# Reading an antibody interface on an amidohydrolase

The target, an amidohydrolase from Planctomycetota (possibly a single domain of it): MVEANDVERRITEELAHAWMVRTFVKHSPEAEDFPELMQVVRTIFDCSRAIEAREGNPEAMVAMLKKKLSKLRRAAEQFREDAPKASTHTNFVQAVISLDACIASLGRLAEVEIANLADSMGSADATPS

The starting binder, an antibody Fv: VH: EVQLVQSGAEVKKPGESLKISCKASGYTFTGHWIGWVRQMPGKGLEWMGIIYPGNSDTRYSPSFQGQVTISADKSISTAYLQWSSLKASDTAMYYCARLGLFYPAYAYWGQGTLVTVSS VL: DIQMTQSPSSLSASVGDRVTITCQASQDIRYFLNWYQQKPGKAPKLLIYDVDDLETGVPSRFSGSGSGTDFTLTISSLQPEDIATYYCQQVYDTNSMTFGQGTKVEIK

Predicted structure:
């Protein structure tokens, strides 16, 4: 069981990290020469916006994350294949590692059970599962 | 859903003080930049400034520095725009707007507050 | 302050026409540029951010391009609901995120 505000914060933090990878890739010289890189850029954008739109409602936010997770995983897989074809720079290697870590964390957060705030307001003892 | 609800229209005289509000809901108020945009009658949008309610970091356009005060009350999720002494040239529509979490773009807007200053 | 200059200040076009609006920055702002749409009597709404990323729900007939100092908003096939004033905004300088003066679009 995870507190409602904690799960929302953790999802937001992981999406922020994925967004940094997106920004790096979108504005890289490599994206001009290897436009297949733009697929992960668009996927992170679309998924992040859909999940952000559920901010303030942790249950809806987790539900939207669950709904988008397969798209995010496919995008990360495609980026892992495309990045070494597009660039040998260390920054692209780190971008693949960073995105994979973000997607793994989001996967774990998608499986979280949210505590009922009304029942737990006085003495909540939430433990991540 | 994110909502920004502004206080109602104001009719004031020059020299009076005014504080208009923007009540935020549907998101974590302290985690997003929120700002103010002026639109004088028949004119374009003018950026006034922004505040991060989480730490009160406040930034003003040079054109508005010292002319208005931007503030926030995080206990009631409300941002404010305030004048100590209104001028007729302050007659305008005032919008509050929130930046996106990851990018500096105004993704959400209030409905506007019309301020009319006349003798 | 970074000045943003839009061209034209107004235009009339027929339904189905391709409409092009330009925005020029007084200095290099790289790609830190957004576009907004404001319909008569309404608050502005985000249309395009970061030069060419369409906001959720924005029709694909809208597109953006450019970098540095010169940017373009294009409506590939103008529709009646596109009657609005369009504004660019630079966000390169987060201490002064200036708007262009606006471009009013009308249907002929």
């Amino acid at each position: 069981m995870v507190e409602a505000n904690d799960v929302e914060r953790r999802i937001t933090e992981e999406l922020a990290h994925a967004w940094m990878v997106r920004t790096f890739v979108k504005h890289s010289p490599e994206a001009e020469d290897f436009p297949e890189l733009m697929q992960v850029v668009r996927t992170i954008f679309d998924c992040s916006r859909a999940i952000e739109a559920r901010e303030g409602n942790p249950e809806a936010m987790v539900a939207m994350l669950k709904k988008k997770l397969s798209k995010l995983r496919r995008a990360a897989e495609q980026f892992r294949e495309d990045a070494p074809k597009a660039s040998t720079h260390t920054n692209f290697v780190q971008a693949v590692i960073s995105l994979d870590a973000c997607i793994a964390s989001l996967g774990r957060l998608a499986e979280v059970e949210i505590a009922n705030l009304a029942d737990s307001m006085g003495s909540a003892d939430a433990t991540p599962s | 859903e994110v909502q920004l609800v502004q206080s109602g229209a104001e009719v004031k005289k020059p020299g009076e003080s005014l504080k208009i509000s923007c009540k935020a809901s549907g998101y974590t108020f302290t985690g997003h930049w929120i700002g103010w945009v002026r639109q004088m009658p028949g004119k374009g949008l003018e950026w006034m400034g922004i505040i991060y309610p989480g730490n009160s970091d406040t930034r003003y356009s040079p054109s508005f520095q010292g002319q208005v005060t931007i503030s926030a009350d995080k206990s009631i999720s409300t941002a404010y725009l305030q004048w100590s002494s209104l001028k007729a040239s302050d007659t305008a529509m005032y919008y509050c707007a929130r930046l996106g979490l990851f990018y500096p773009a105004y993704a959400y807007w209030g409905q506007g507050t019309l301020v009319t200053v006349s003798s | 302050d970074i000045q943003m200059t839009q061209s034209p200040s107004s235009l009339s076009a027929s339904v189905g026409d391709r409409v092009t609006i330009t925005c020029q920055a007084s200095q290099d702002i790289r790609y830190f540029l957004n576009w907004y749409q404001q319909k008569p009597g309404k608050a502005p709404k985000l249309l395009i951010y970061d030069v060419d990323d369409l906001e959720t729900g924005v029709p694909s007939r809208f597109s953006g391009s450019g970098s540095g100092t010169d940017f373009t908003l294009t409506i590939s096939s103008l529709q009646p609901e596109d009657i609005a004033t369009y504004y660019c905004q630079q966000v390169y300088d987060t201490n002064s995120m200036t708007f262009g003066q606006g471009t009013k679009v009308e249907i002929k």

The site is mostly helical. It offers a nonpolar patch (L15, A16, W19, F45), basic side chains (R22, K26, R42, R49) and acidic ones, including E52 and the loop residue E55.

Binder residues carry H: for the heavy chain or L: for the light chain, and target residues have no prefix. Numbering is sequential along each chain. All structures and binding effects here come from computer prediction, not laboratory measurement.

## H:H32N/H:R98K/H:L101H

Should this mutant bind worse than the starting design, our first running best?

Result: Yes, it is predicted to bind worse. In CDR-H1, H:N32 keeps the histidine's hydrogen bond to E55 but loses its packing. In CDR-H3, H:K98 forms a salt bridge only with E52, whereas arginine also reached E55. H:H101 preserves the leucine's contacts with T12 and E52. A looser hold on E55 may explain the decline, though no replacement is tested alone.

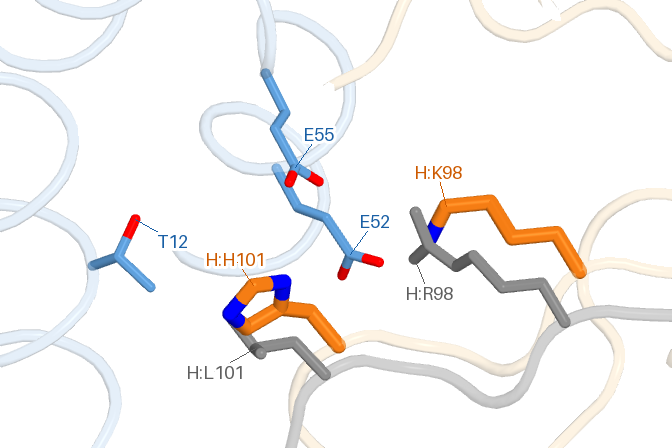
H:L101H and H:R98K beside T12, E52 and E55, with old side chains gray, new ones orange and target residues blue. Here and below, any dashes link polar atoms that lie close in one sampled model; the description keeps to bonds found in a majority of the models.

## H:L101K/H:F102E/L:Y31S

Following these replacements, how does the binder compare with the running best?

Result: Predicted binding is far worse, with no reliable placement on the target. H:L101 lay against T12 and E52, H:F102 against L15, A16 and W19, and L:Y31 of CDR-L1 against H27. Putting a charge on the nonpolar patch is plausibly costly, but the other replacements may contribute.

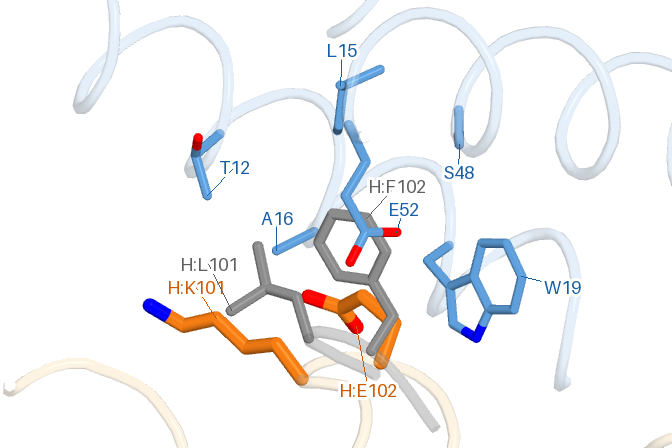
H:F102E and H:L101K, overlaid on the earlier pose, near T12, L15, A16, W19 and E52.

## H:L101I/L:D50F/L:D52Q

Does this combination help or hurt?

Result: It hurts badly in the prediction, leaving the binding position uncertain. Both CDR-L2 aspartates formed salt bridges with K26, which neither phenylalanine nor glutamine can do. That loss seems a likelier cause than the conservative change at H:101.

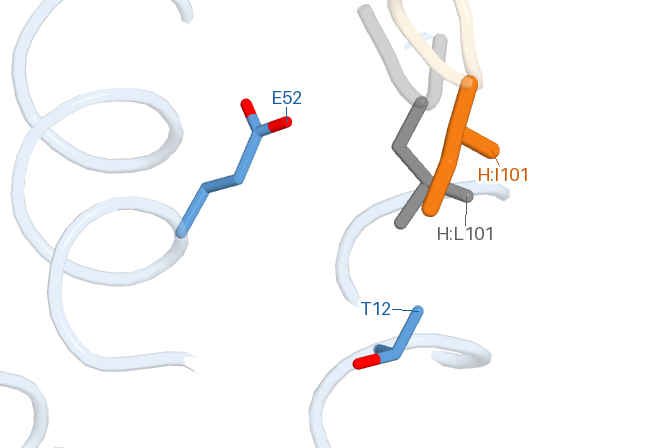
H:L101I, overlaid on the earlier pose, beside T12 and E52.

## H:H32Y/H:Y103P/H:P104M

How does this mutant measure up against the running best?

Result: It probably outperforms it, by the prediction, and becomes the running best. H:Y32 hydrogen-bonds to and packs against E52, where histidine engaged E55. H:P103 gives up the tyrosine's contacts with R49 but rests on W19 and now F45. H:M104, like the proline before it, makes no lasting contact.

Nearby, H:F102 gains packing on T12 and E52 and a backbone hydrogen bond to E52, while H:R98 loses its salt bridge to E52. Shifting the proline may reshape CDR-H3 to seat the phenylalanine better, but the credit belongs to the replacements as a group.

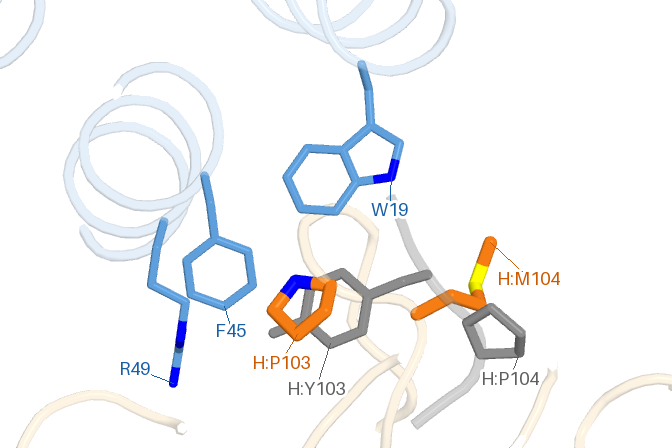
H:Y103P and H:P104M near W19, F45 and R49, with the old binder overlaid on the new pose.

## H:Y32R/H:F102L/L:Y31R

Is this mutant expected to bind worse than the running best?

Result: Yes, far worse, and no dependable pose emerges. The replacements remove aromatic rings from E52, the nonpolar patch and H27, respectively. Leucine may be too small to fill in for H:F102, and L:R31 brings positive charge toward a basic region. Their separate effects are unknown.

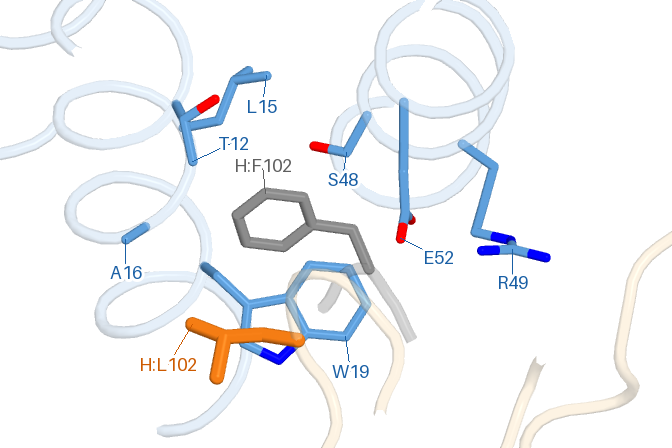
H:F102L among T12, L15, A16, W19, S48 and E52.

## H:Y27S/L:Y31Q/L:D50Q

After these replacements, where does the binder stand against the running best?

Result: It is modelled as binding much worse, without a settled position. H:Y27 in CDR-H1 only grazed E55 and G56, while L:Y31 packed against H27 and L:D50 bonded to K26 and H27. Glutamine can hydrogen-bond but lacks the aspartate's charge, one possible reason for the drop.

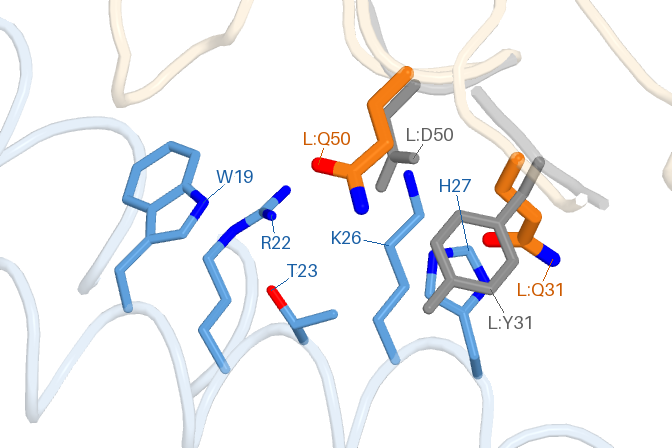
L:D50Q and L:Y31Q, overlaid on the earlier pose, near R22, K26 and H27.

## H:Y108R

Does H:Y108R help or hurt?

Result: It is predicted to hurt greatly, and the complex becomes uncertain. This CDR-H3 tyrosine hydrogen-bonded to R49. Arginine puts a positive charge near that positive side chain, so repulsion is a reasonable inference.

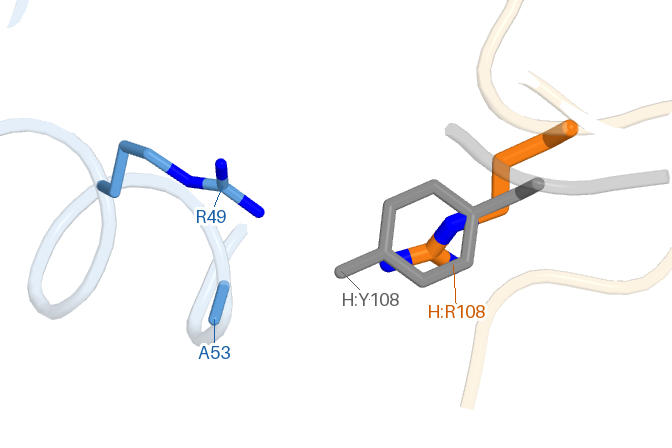
H:Y108R beside R49 and A53.

## H:Y32H/H:P103Y/L:F32H

What effect does this combination have relative to the running best?

Result: It probably underperforms by a wide margin, with no trustworthy pose computed. The heavy-chain replacements restore starting residues, removing the tyrosine on E52 and the proline on W19 and F45. L:F32 in CDR-L1 had no steady target contact. The old residues may suit a loop containing H:M104 poorly, or L:F32 may support the binder's own structure.

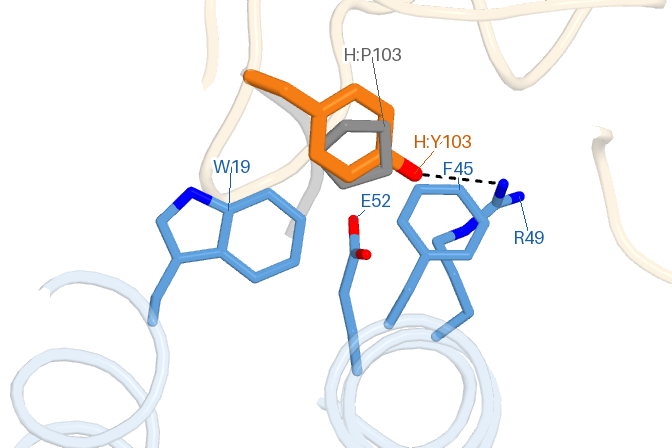
H:P103Y near W19, F45, R49 and E52.

## L:D50A

Should L:D50A weaken binding relative to the running best?

Result: Yes, sharply, according to a prediction that cannot place the binder reliably. Alanine can form neither the salt bridge to K26 nor a side-chain hydrogen bond to H27. This replacement stands alone, so it points to the aspartate itself and fits the earlier mutants carrying phenylalanine or glutamine here.

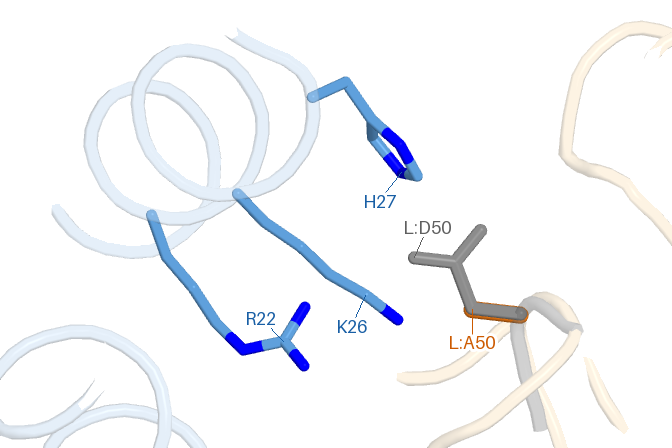
L:D50A, overlaid on the earlier pose, beside R22, K26 and H27.

## H:F102Y

With H:F102Y, how does the binder compare with the running best?

Result: Expected binding is far worse, and the pose is unresolved. The phenylalanine nestled among T12, L15, A16, W19, S48 and E52. Tyrosine adds only a hydroxyl, which suggests a snug pocket with little tolerance for extra bulk or polarity.

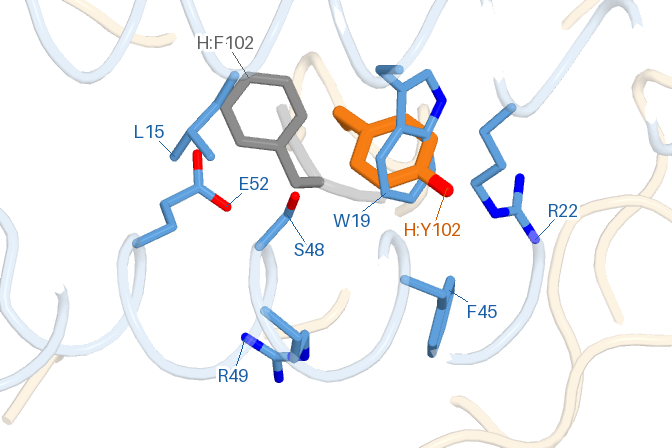
H:F102Y, overlaid on the earlier pose, near L15, W19, F45, S48 and E52.

## H:R98V

Is H:R98V a help or a hindrance?

Result: A major hindrance in the prediction, which yields no convincing pose. In the running best the arginine only brushes E52, so direct contacts do not explain this. It may support the base of CDR-H3 or supply useful charge near the target's glutamates.

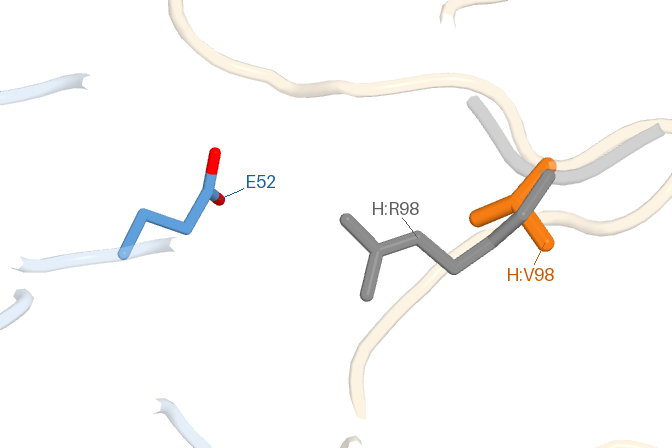
H:R98V, overlaid on the earlier pose, beside E52.

## H:T28S

How does H:T28S fare against the running best?

Result: It probably falls far short in modelled binding. Serine keeps this CDR-H1 threonine's backbone and side-chain hydrogen bonds to E55. Elsewhere, however, H:P103 loses its packing on W19 and F45, and H:Y108 its bond to R49. The local contacts do not reveal why removing a methyl group reaches so far.

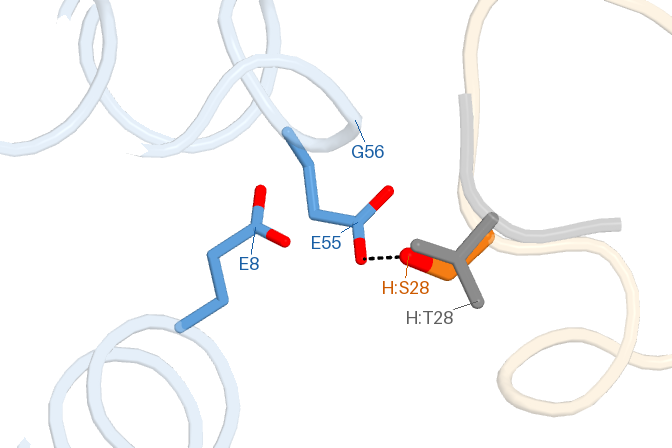
H:T28S near E8, E55 and G56.

## L:D52T

Would L:D52T be expected to bind worse than the running best?

Result: Yes, much worse, with the binding position left in doubt. Neutral threonine cannot keep the aspartate's salt bridge to K26. Together with L:D50A, this suggests that the lysine needs both acidic partners.

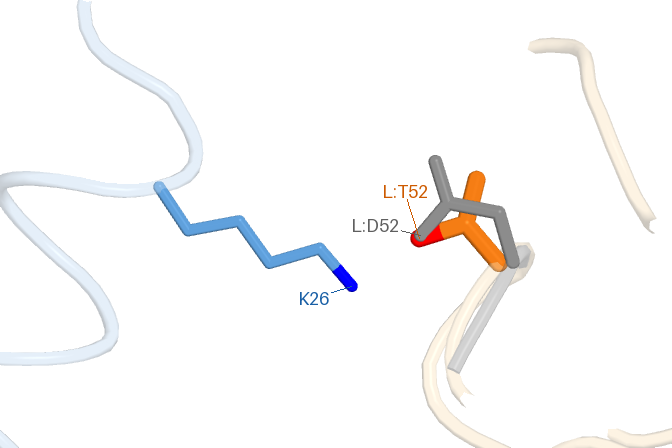
L:D52T, overlaid on the earlier pose, beside K26.

## H:Y108D

Following H:Y108D, how does the binder compare with the running best?

Result: It is predicted to bind better and becomes the running best. The tyrosine's hydrogen bond to R49 disappears and aspartate makes no steady contact, so direct contacts do not account for the gain. Longer-range attraction to R49 is plausible and would fit the opposite outcome with arginine.

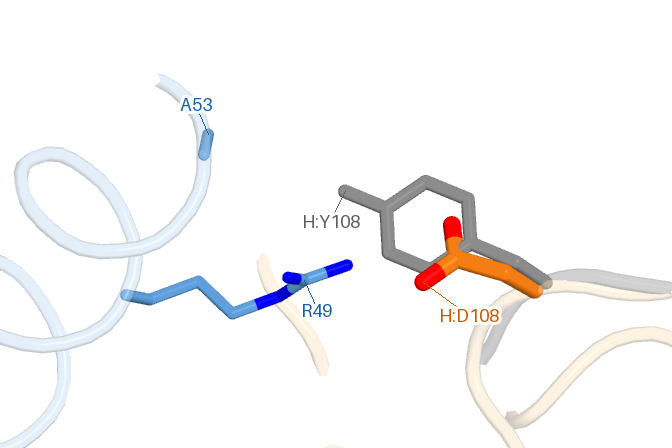
H:Y108D beside R49 and A53.

## The best design and what the target wants

The best design carries H:H32Y/H:Y103P/H:P104M/H:Y108D. It is predicted to bind far better than the start, with a confidently modelled interface.

Its sequence: VH: EVQLVQSGAEVKKPGESLKISCKASGYTFTGYWIGWVRQMPGKGLEWMGIIYPGNSDTRYSPSFQGQVTISADKSISTAYLQWSSLKASDTAMYYCARLGLFPMAYADWGQGTLVTVSS VL: DIQMTQSPSSLSASVGDRVTITCQASQDIRYFLNWYQQKPGKAPKLLIYDVDDLETGVPSRFSGSGSGTDFTLTISSLQPEDIATYYCQQVYDTNSMTFGQGTKVEIK

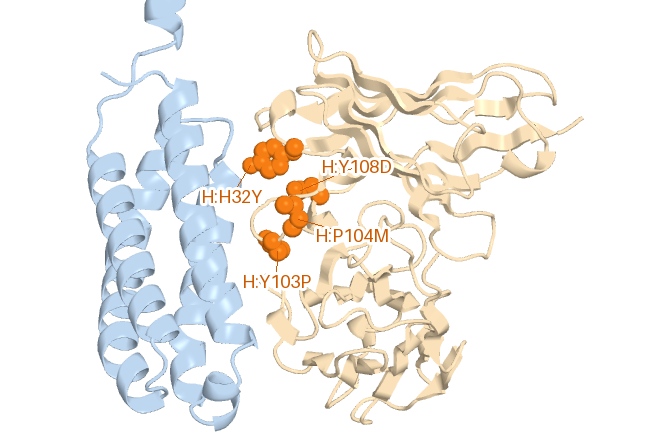
The final complex, with the target pale blue, the binder pale orange and side chains that differ from the start as orange spheres.

At the nonpolar patch, the predictions favor phenylalanine at H:102, with H:P103 and the framework residue L:Y49 covering W19 and F45. Proline at H:103 is supported only in combination with H:Y32 and H:M104, and L:Y49 is never varied.

Toward the basic residues, they favor acidic side chains: L:D50 and L:D52 at K26, and H:D108 near R49. L:D53 and L:E55, also never varied, add salt bridges to R22 and K26 and to R49, respectively. Along the acidic edge, the favored arrangement has hydrogen bonds from H:T28 to E55, and from H:Y32 and the backbone of H:L101 and H:F102 to E52.

The predictions argue against neutralizing L:D50 or L:D52, placing a positive charge at H:108, or swapping H:R98 for valine. Even near-identical side chains, tyrosine at H:102 and serine at H:28, carry a large predicted cost.